# Minibinder design against a Biomphalaria glabrata family 2 GPCR domain

The binder covered one face of the target's N-terminal helix and an adjoining patch of loops and short helix, a surface mixing nonpolar and charged side chains. The target was the G-protein coupled receptors family 2 profile 1 domain-containing protein of the snail Biomphalaria glabrata, possibly just one domain of it. All structures and binding outcomes here were computed, and none was measured.

Target sequence: ELIQILVAAAMTQVERIVHSMTVEQREKREQAILACTKAVYDIDPNEIFCNMTIDISCWPPTRANSTVAIQCFEHDGTNPKHKARRHCSENGIWSRIDFTDCFIEDPVVDPVM

Starting 76-residue minibinder: MSLEEIFEFDLEDLYEFLEKNGYSPEEMERALEAFFEEYKEFVESEGGSSGDADQLLDVLSFRYKSIKHRIKRRKQ

Backbone model:
Amino acid sequence: ELIQILVAAAMTQVERIVHSMTVEQREKREQAILACTKAVYDIDPNEIFCNMTIDISCWPPTRANSTVAIQCFEHDGTNPKHKARRHCSENGIWSRIDFTDCFIEDPVVDPVM
Amino acid sequence: MSLEEIFEFDLEDLYEFLEKNGYSPEEMERALEAFFEEYKEFVESEGGSSGDADQLLDVLSFRYKSIKHRIKRRKQ
């Protein structure tokens, strides 16, 4: 019951983000998710791995004890040339998502420019 | 914070309220951080280390960082 409420709250927050996006941004997100869900993954089902998850972005199935990086979700102020990162533990449990690089390094503030 | 408040809580509403009432960027960031930390603490206490709690926290963290970044960009 509580778990179902937390999942619903997460999806509500995702919907709020999506509704604030431009049409172009929503289309890019949808295409990225579709590509992720339709891809063929070289994952050995007999080994420990983290399952695919979809929230703001699609996180592909990932071998235990490894880090996956995906393009930063295009939204207000994010940098799509950078990557969000997530680690799959040796026990097959996803870490929290690291969005740090998505909001850093605005090219405009680079003094060499 | 209650379970009903989790569904109704929207950091964007807090941002708009603070902006309309003329708070400084620093004041807005502090208020948003305080609310985000309270929400996070509640979710962690209710969901612990569950994957569903983490999913909510990840999405909320993205929202928080996005608004925080917006505040920095909108001040000259």
């Amino acid at each position: 019951e509580l778990i179902q409420i937390l999942v619903a709250a997460a999806m509500t927050q995702v919907e709020r983000i999506v509704h604030s996006m431009t049409v172009e941004q929503r289309e890019k997100r949808e295409q990225a998710i579709l590509a992720c869900t339709k891809a063929v993954y070289d994952i050995d089902p007999n080994e420990i791995f983290c399952n695919m998850t979809i929230d703001i972005s699609c996180w592909p199935p990932t071998r235990a004890n490894s880090t996956v990086a995906i393009q930063c979700f295009e939204h207000d102020g994010t940098n799509p040339k950078h990557k969000a990162r997530r680690h799959c533990s040796e026990n097959g449990i996803w870490s929290r998502i690291d969005f740090t690089d998505c909001f850093i390094e605005d090219p405009v503030v680079d003094p060499v420019m | 914070m209650s379970l009903e408040e989790i569904f109704e809580f929207d950091l964007e509403d807090l941002y708009e309220f603070l902006e309309k009432n003329g708070y400084s960027p620093e004041e807005m960031e502090r208020a948003l951080e305080a609310f985000f930390e309270e929400y996070k603490e509640f979710v962690e206490s209710e969901g612990g280390s569950s994957g569903d709690a983490d999913q909510l926290l990840d999405v909320l963290s993205f929202r928080y960082k996005s608004i925080k970044h917006r505040i920095k960009r909108r001040k000259q």

The binder met the target mainly through helix 4, helix 1 and the loop following helix 1. Each step applied its substitutions to the best design so far.

## 1. D52W and S66I

The modeled complex suggested that D52W with S66I, both in helix 4, greatly loosened binding. Binder Trp52 touched target Ile3 and Val7, as aspartate had, while binder Ile66 added target His75 to serine's contact with Phe103. Elsewhere, the backbone hydrogen bond from binder Leu57 to target Arg96 disappeared, along with contacts to target Leu2 and Ala10. The added bulk may have unsettled the helix. The starting design was retained.

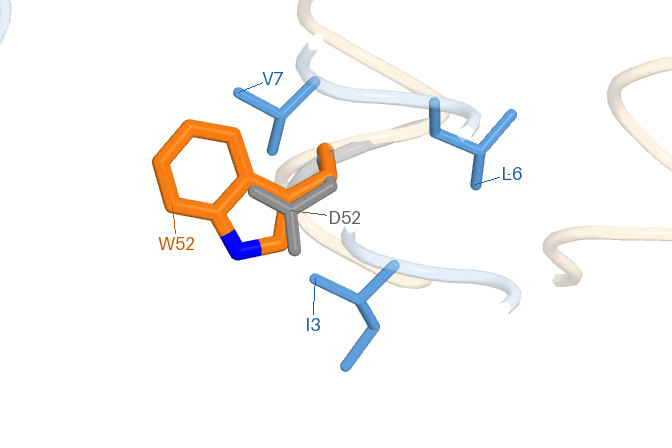
D52W beside target Ile3, Leu6 and Val7, with the old side chain gray, the new one orange and target residues blue. Dashes in these pictures mark polar contacts in a single prediction; some don't hold up in repeat predictions, and the text doesn't count them.

## 2. V59I and L60Q

Set against the starting design, the variant with V59I and L60Q in helix 4 showed superior predicted binding. Binder Ile59 kept valine's contacts with target Gln13, Val14 and Ile56, and also reached Ala10 and Asp55. Binder Gln60 rested against target Gln13, which leucine had only grazed. An extra carbon probably filled the partly nonpolar site better, and glutamine offered a polar neighbor, though their contributions could not be separated. Both substitutions were carried forward.

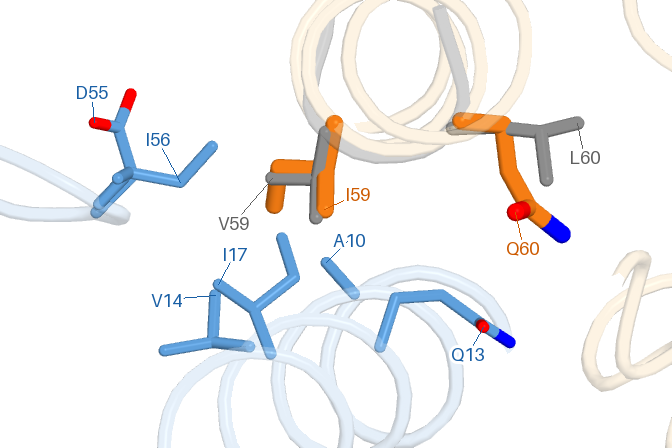
V59I and L60Q among target Ala10, Gln13, Val14, Ile17, Asp55 and Ile56.

## 3. D58E and H69W

D58E with H69W, in helix 4, read as a probable large loss in predicted affinity, and no reliable complex emerged. Binder Asp58 had formed a salt bridge with target Arg96 and a hydrogen bond to the Ile97 backbone, while binder His69 lay against target Gly77 and Phe103. Either a longer acid or a larger ring could have spoiled the fit. Neither was kept.

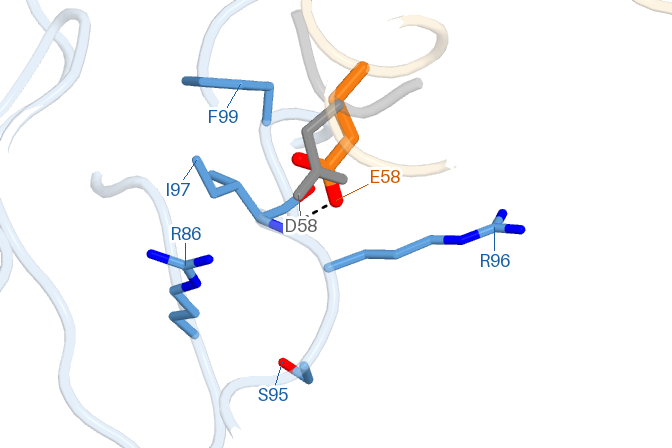
D58E near target Arg86, Ser95, Arg96, Ile97 and Phe99.

## 4. E8D and I59V

Modeling suggested that E8D in helix 1, together with the reversion I59V, sharply weakened binding. The variant's placement was uncertain and it was dropped. Binder Glu8 had touched target Ala9 and Thr12 and made backbone hydrogen bonds to Gln13 and Arg16. Aspartate is shorter and less suited to helices. Valine presumably surrendered isoleucine's extra reach, but it had worked in the starting complex, so that alone was an incomplete explanation.

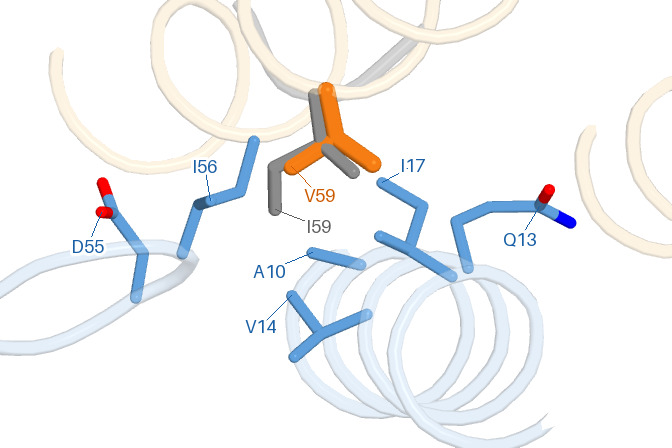
I59V among target Ala10, Gln13, Val14, Ile17, Asp55 and Ile56.

## 5. F62Y and H69F

The variant with F62Y and H69F in helix 4 was predicted to be far inferior to the best design so far, which stood. No dependable complex was obtained. Binder Phe62 had occupied a pocket lined by target Ile17, Ile56, Phe73, His75, Thr78, Phe99 and Phe103. Burying a hydroxyl there may have been costly, as may replacing the polar binder His69 beside target Gly77.

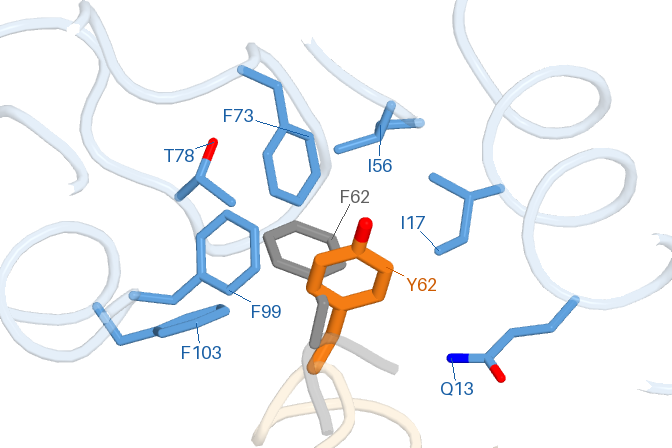
F62Y with target Gln13, Ile17, Ile56, Phe73, Thr78, Phe99 and Phe103.

## 6. D10G and D58E

The likely result of D10G in the loop and D58E in helix 4 was a steep fall in computed affinity, with no trustworthy binding arrangement. Glycine removed the carboxylate that had paired binder Asp10 with target Arg16, and glutamate lengthened the one facing target Arg96. Disturbing both salt bridges was a plausible cause, and the pair was discarded.

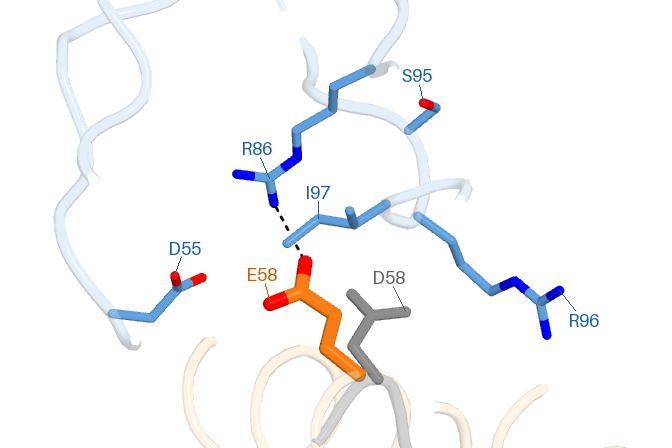
D58E near target Asp55, Arg86, Ser95, Arg96 and Ile97.

## 7. L56V and I59Y

The model indicated much looser binding for L56V with I59Y in helix 4, and could not settle on a complex. Binder Leu56 had covered target Ala9 and Ala10, next to the site filled by binder Ile59. Valine shortened that cover, while tyrosine was perhaps too large for the space between target Val14 and Ile56. Both were left behind.

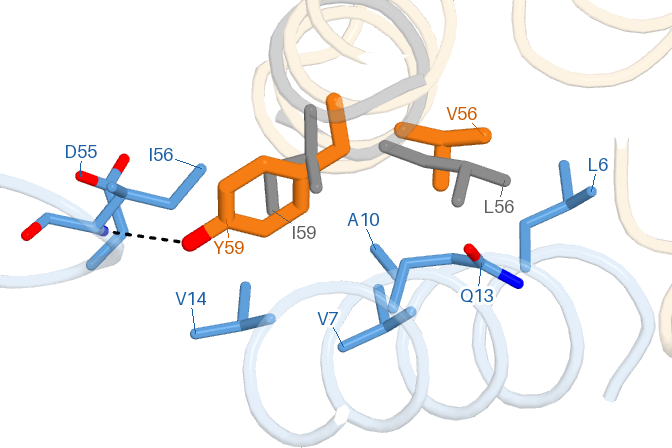
L56V and I59Y beside target Leu6, Val7, Ala10, Gln13, Val14, Asp55 and Ile56.

## 8. F9K and R63F

Compared with the best design so far, F9K in the loop with R63F in helix 4 gave inferior predicted binding and was not adopted. Binder Phe9 had only skimmed target Gln13 and Arg16, and lysine found no stable contact. Binder Phe63 lay against target Gln13, Val14 and Ile17 but could not make arginine's hydrogen bond to Gln13. That bond may have mattered more than relieving the like-charge approach to target Arg16.

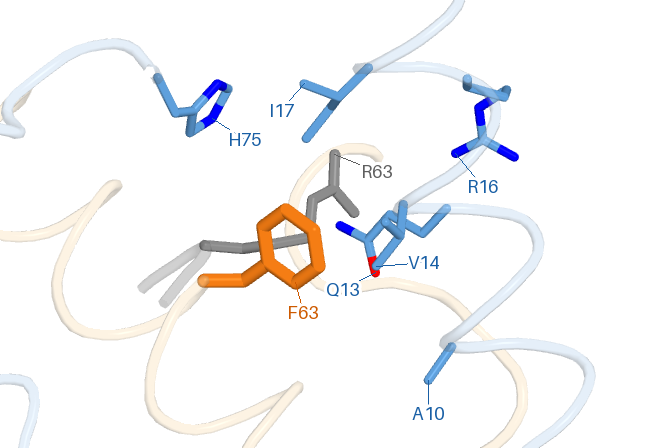
R63F among target Ala10, Gln13, Val14, Arg16, Ile17 and His75.

## 9. E8R and F9N

E8R and F9N, where helix 1 meets the loop, probably made no real difference to predicted affinity. Binder Arg8 preserved the backbone hydrogen bonds to target Gln13 and Arg16 and added a hydrogen bond to Thr12. Binder Asn9 gained a backbone bond to target Gln13, while binder Ser61 lost its bond to target Arg96. Tolerance of a charge reversal suggested that the backbone mattered more than charge here. The best design so far was unchanged.

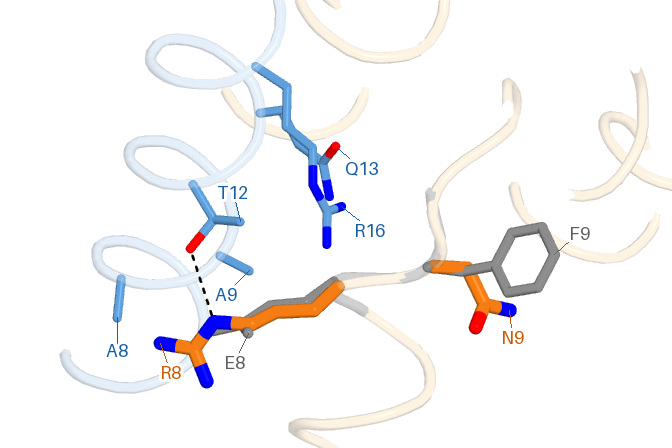
E8R and F9N beside target Ala8, Ala9, Thr12, Gln13 and Arg16.

## 10. F9W and R73I

The prediction for F9W in the loop with R73I in helix 4 was greatly loosened binding, without a credible complex. Isoleucine could not maintain the salt bridge between binder Arg73 and target Glu105. Binder Phe9 had made little contact, so the old interface offered no clear explanation of tryptophan's role. Neither substitution was retained.

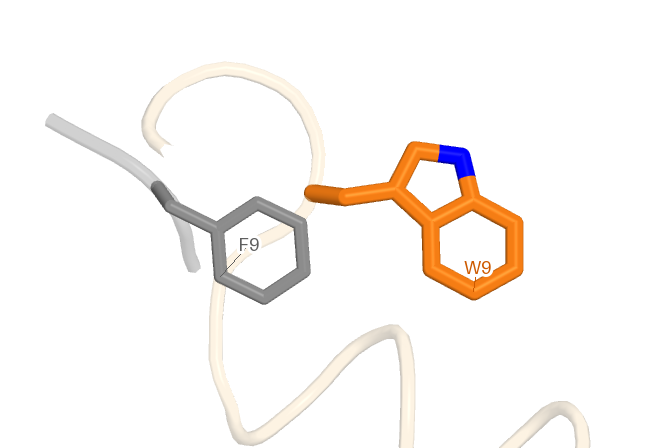
F9W, laid onto the earlier design's pose, with no target residue close enough to draw.

## 11. E8P and A53Y

The variant carrying E8P in helix 1 and A53Y in helix 4 was far inferior in predicted binding and was set aside. Its position on the target was unresolved. Proline may have distorted the backbone through which binder Glu8 bonded to target Gln13 and Arg16. Tyrosine also added considerable bulk where binder Ala53 had just brushed target Leu6.

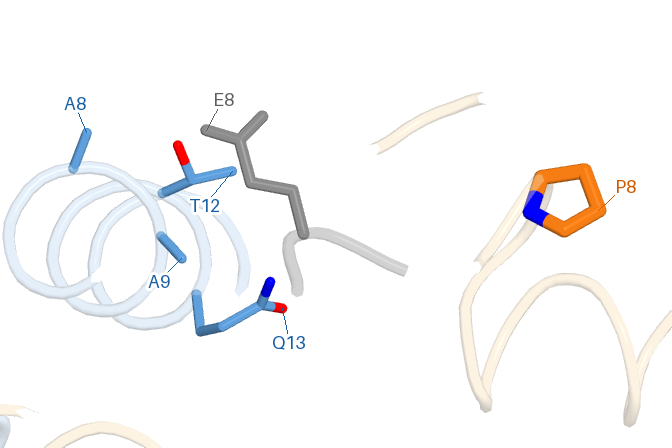
E8P, laid onto the earlier design's pose, near target Ala8, Ala9, Thr12 and Gln13.

## 12. Q55N and R73V

Q55N with R73V, both in helix 4, probably meant a large loss of modeled affinity, and no convincing complex formed. The shorter asparagine may have fallen short of target Ala10, which binder Gln55 had touched. Valine, like isoleucine in step 10, lacked a charge to pair with target Glu105. The pair was rejected.

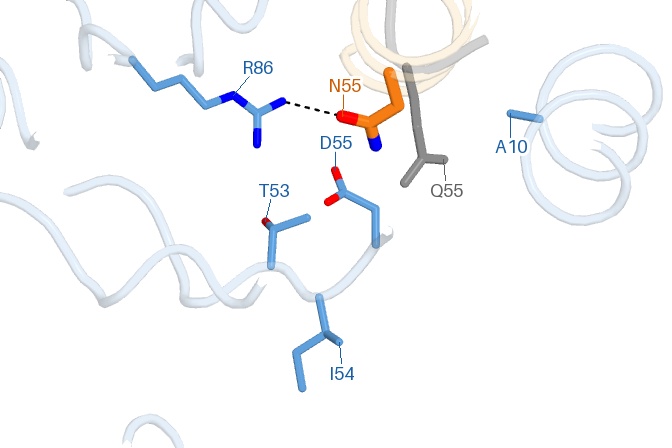
Q55N near target Ala10, Thr53, Ile54, Asp55 and Arg86.

## 13. E4W and D10Q

The modeled complex suggested that E4W in helix 1 with D10Q in the loop weakened binding substantially, so neither was kept. Binder Glu4 had touched target Ile5, but tryptophan found no lasting partner. Binder Gln10 stayed against target Arg16 but, being neutral, lost the salt bridge. A new salt bridge from binder Arg70 to target Asp76 apparently did not compensate.

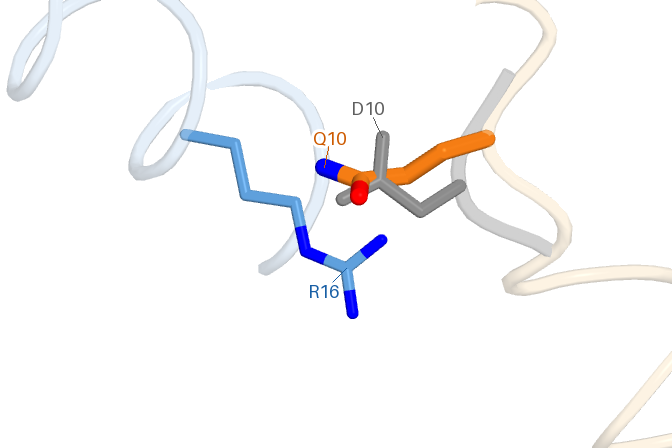
D10Q beside target Arg16.

## 14. D52E and F62A

Against the best design so far, D52E with F62A in helix 4 ranked far lower in predicted binding and was discarded. The complex could not be modeled with confidence. Binder Asp52 had touched only target Leu6, whereas binder Phe62 had filled the aromatic-rich pocket. Leaving that pocket largely empty seemed the likelier cause.

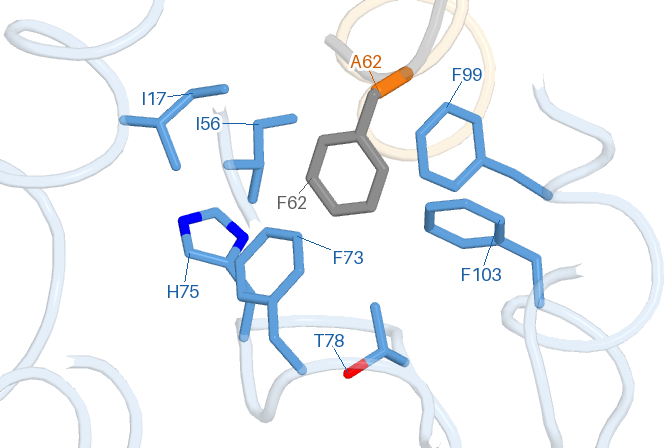
F62A, laid onto the earlier design's pose, among target Ile17, Ile56, Phe73, His75, Thr78, Phe99 and Phe103.

## 15. E46V and D52E

E46V in helix 3 with D52E in helix 4 read as a probable gain in predicted affinity. Binder Val46 settled against target Leu2, which glutamate had scarcely reached. Binder Glu52 extended aspartate's contact with target Leu6 to Ile3 and Val7. A nonpolar side chain and an extra methylene plausibly suited this greasy end of the target helix. Binder Phe7 and Phe9 also gained backbone hydrogen bonds to target Gln13, although binder Ser61 lost its bond to target Arg96. Both substitutions joined the best design so far.

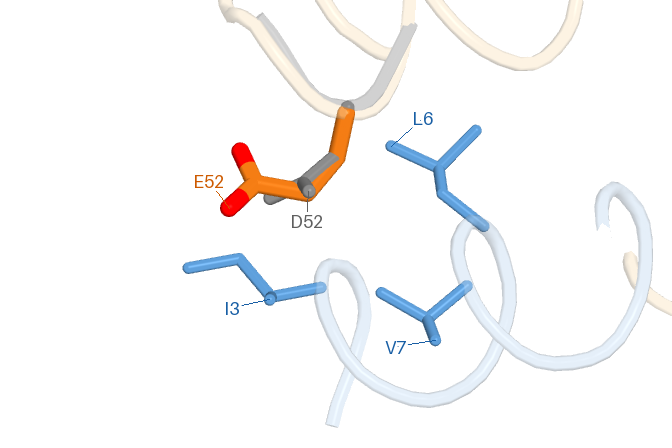
D52E beside target Ile3, Leu6 and Val7.

## 16. F7I and K65R

Modeling suggested that F7I in helix 1 with K65R in helix 4 loosened binding. Binder Phe7 had spanned target Leu2, Ile5 and Leu6, but isoleucine reached only Leu6, and the backbone bond to Gln13 vanished. Binder Arg65 kept lysine's contact with target Phe103 but lost Phe99. Reduced nonpolar coverage at either site could explain the result. Neither was carried forward.

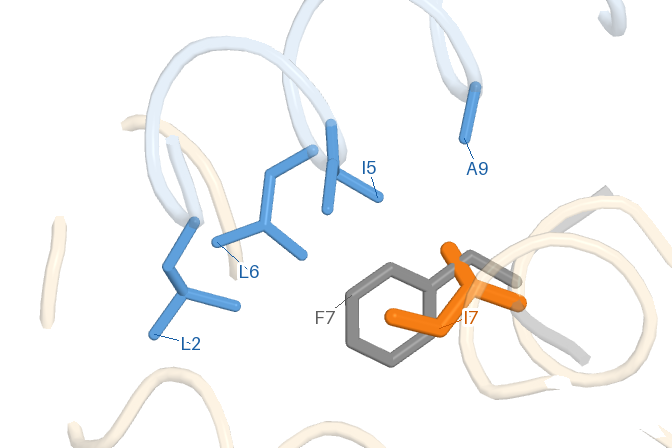
F7I beside target Leu2, Ile5, Leu6 and Ala9.

## 17. L57K and R63F

The variant with L57K and R63F in helix 4 proved inferior to the best design so far in predicted binding, and was dropped. Binder Lys57 brought a positive charge close to target Arg96, probably unfavorably, and leucine's backbone bond to that residue was lost. Binder Phe63 again gained target Val14 at the expense of the Gln13 hydrogen bond. The binder also shifted on the target.

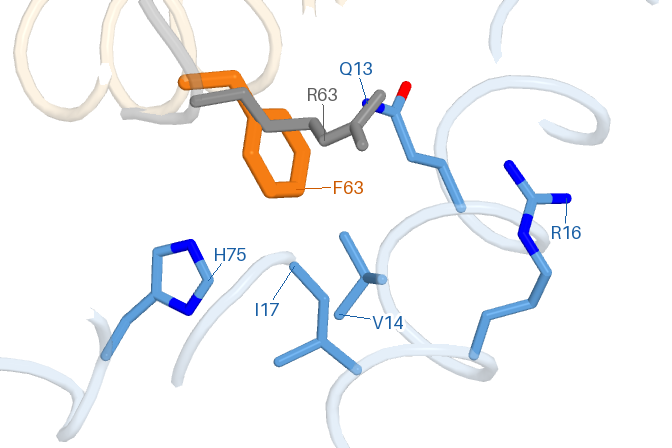
R63F among target Gln13, Val14, Arg16, Ile17 and His75.

## 18. F7I and L56V

F7I in helix 1 with L56V in helix 4 probably lowered the computed affinity, and the pair was not kept. Binder Ile7 touched only target Ile5, again covering less than phenylalanine. Binder Val56 retained target Ala10 but exchanged Ala9 for Leu6 and Val7. Binder Glu8 lost its contacts with target Ala9 and Thr12 and its backbone bond to Gln13, suggesting that helix 1 sat less securely.

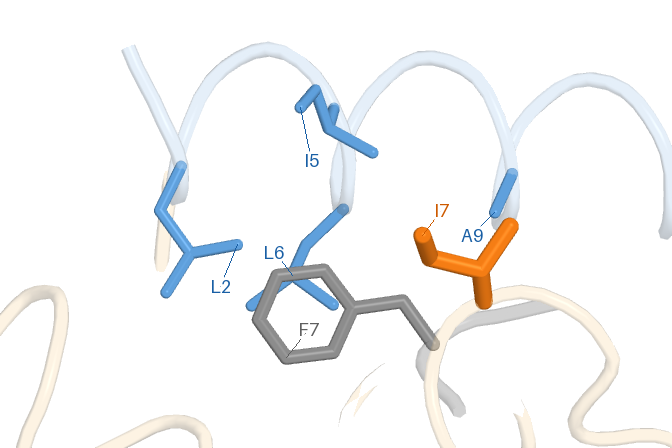
F7I near target Leu2, Ile5, Leu6 and Ala9.

## 19. R63F and K65R

The modeled complex indicated that R63F with K65R in helix 4 weakened binding, leaving the best design so far in place. Binder Phe63 again lacked arginine's hydrogen bond to target Gln13, and binder Arg65 again missed target Phe99. R63F had now accompanied a predicted loss with each of its partners, which implicated it without isolating it.

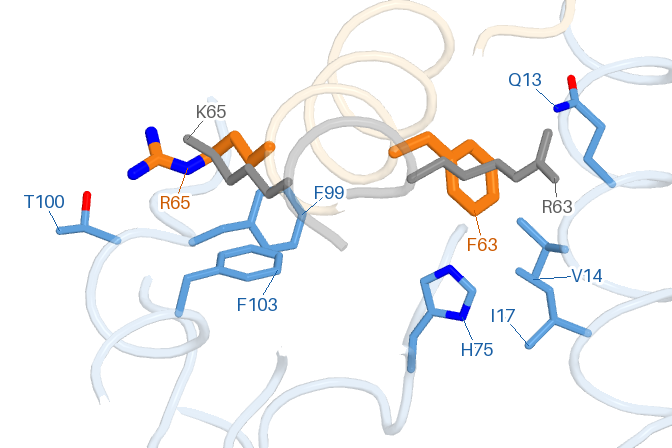
R63F and K65R with target Gln13, Val14, Ile17, His75, Phe99, Thr100 and Phe103.

## The best design and what the target favored

The best design came from step 15 and carried E46V, D52E, V59I and L60Q. Its interface was modeled with confidence, and its predicted binding far exceeded that of the starting design.

Final sequence: MSLEEIFEFDLEDLYEFLEKNGYSPEEMERALEAFFEEYKEFVESVGGSSGEADQLLDIQSFRYKSIKHRIKRRKQ

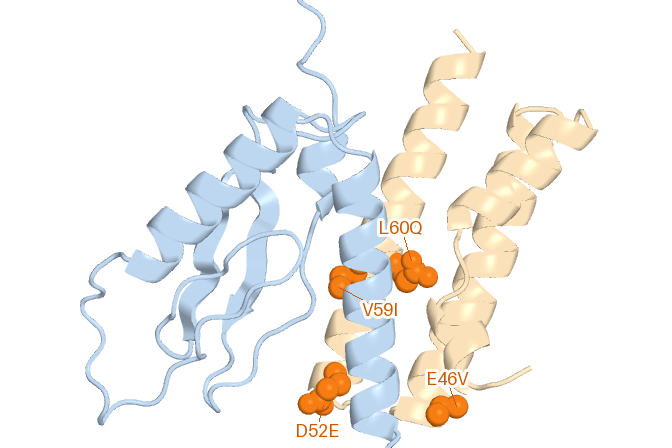
The whole final complex, with the target pale blue, the binder pale orange and side chains that differ from the start as orange spheres.

Because substitutions came in pairs, preferences at single positions remained inferences. The predictions favored a nonpolar core of binder Phe62 in the target's aromatic-rich pocket, Ile59 beside target Val14 and Ile56, and Leu56 over target Ala9 and Ala10. Binder Phe7, Val46 and the long side chain of Glu52 covered the nonpolar start of the target helix, and binder Lys65 and His69 flanked target Phe103.

Around that core, the predictions favored short acids at binder positions 10 and 58, facing target Arg16 and Arg96. Target Gln13 was best served by binder Gln60, a hydrogen-bonding Arg63 and an undistorted backbone at binder positions 7 to 9. Binder Arg73 also seemed worth keeping, although its salt bridge was not evident in the final model.

The predictions argued against shrinking binder Phe7 or Phe62, adding a hydroxyl at 62, placing proline at 8, or introducing large rings at 52, 59, 63 or 69. They also disfavored removing the acid opposite target Arg16 and putting a positive charge beside target Arg96.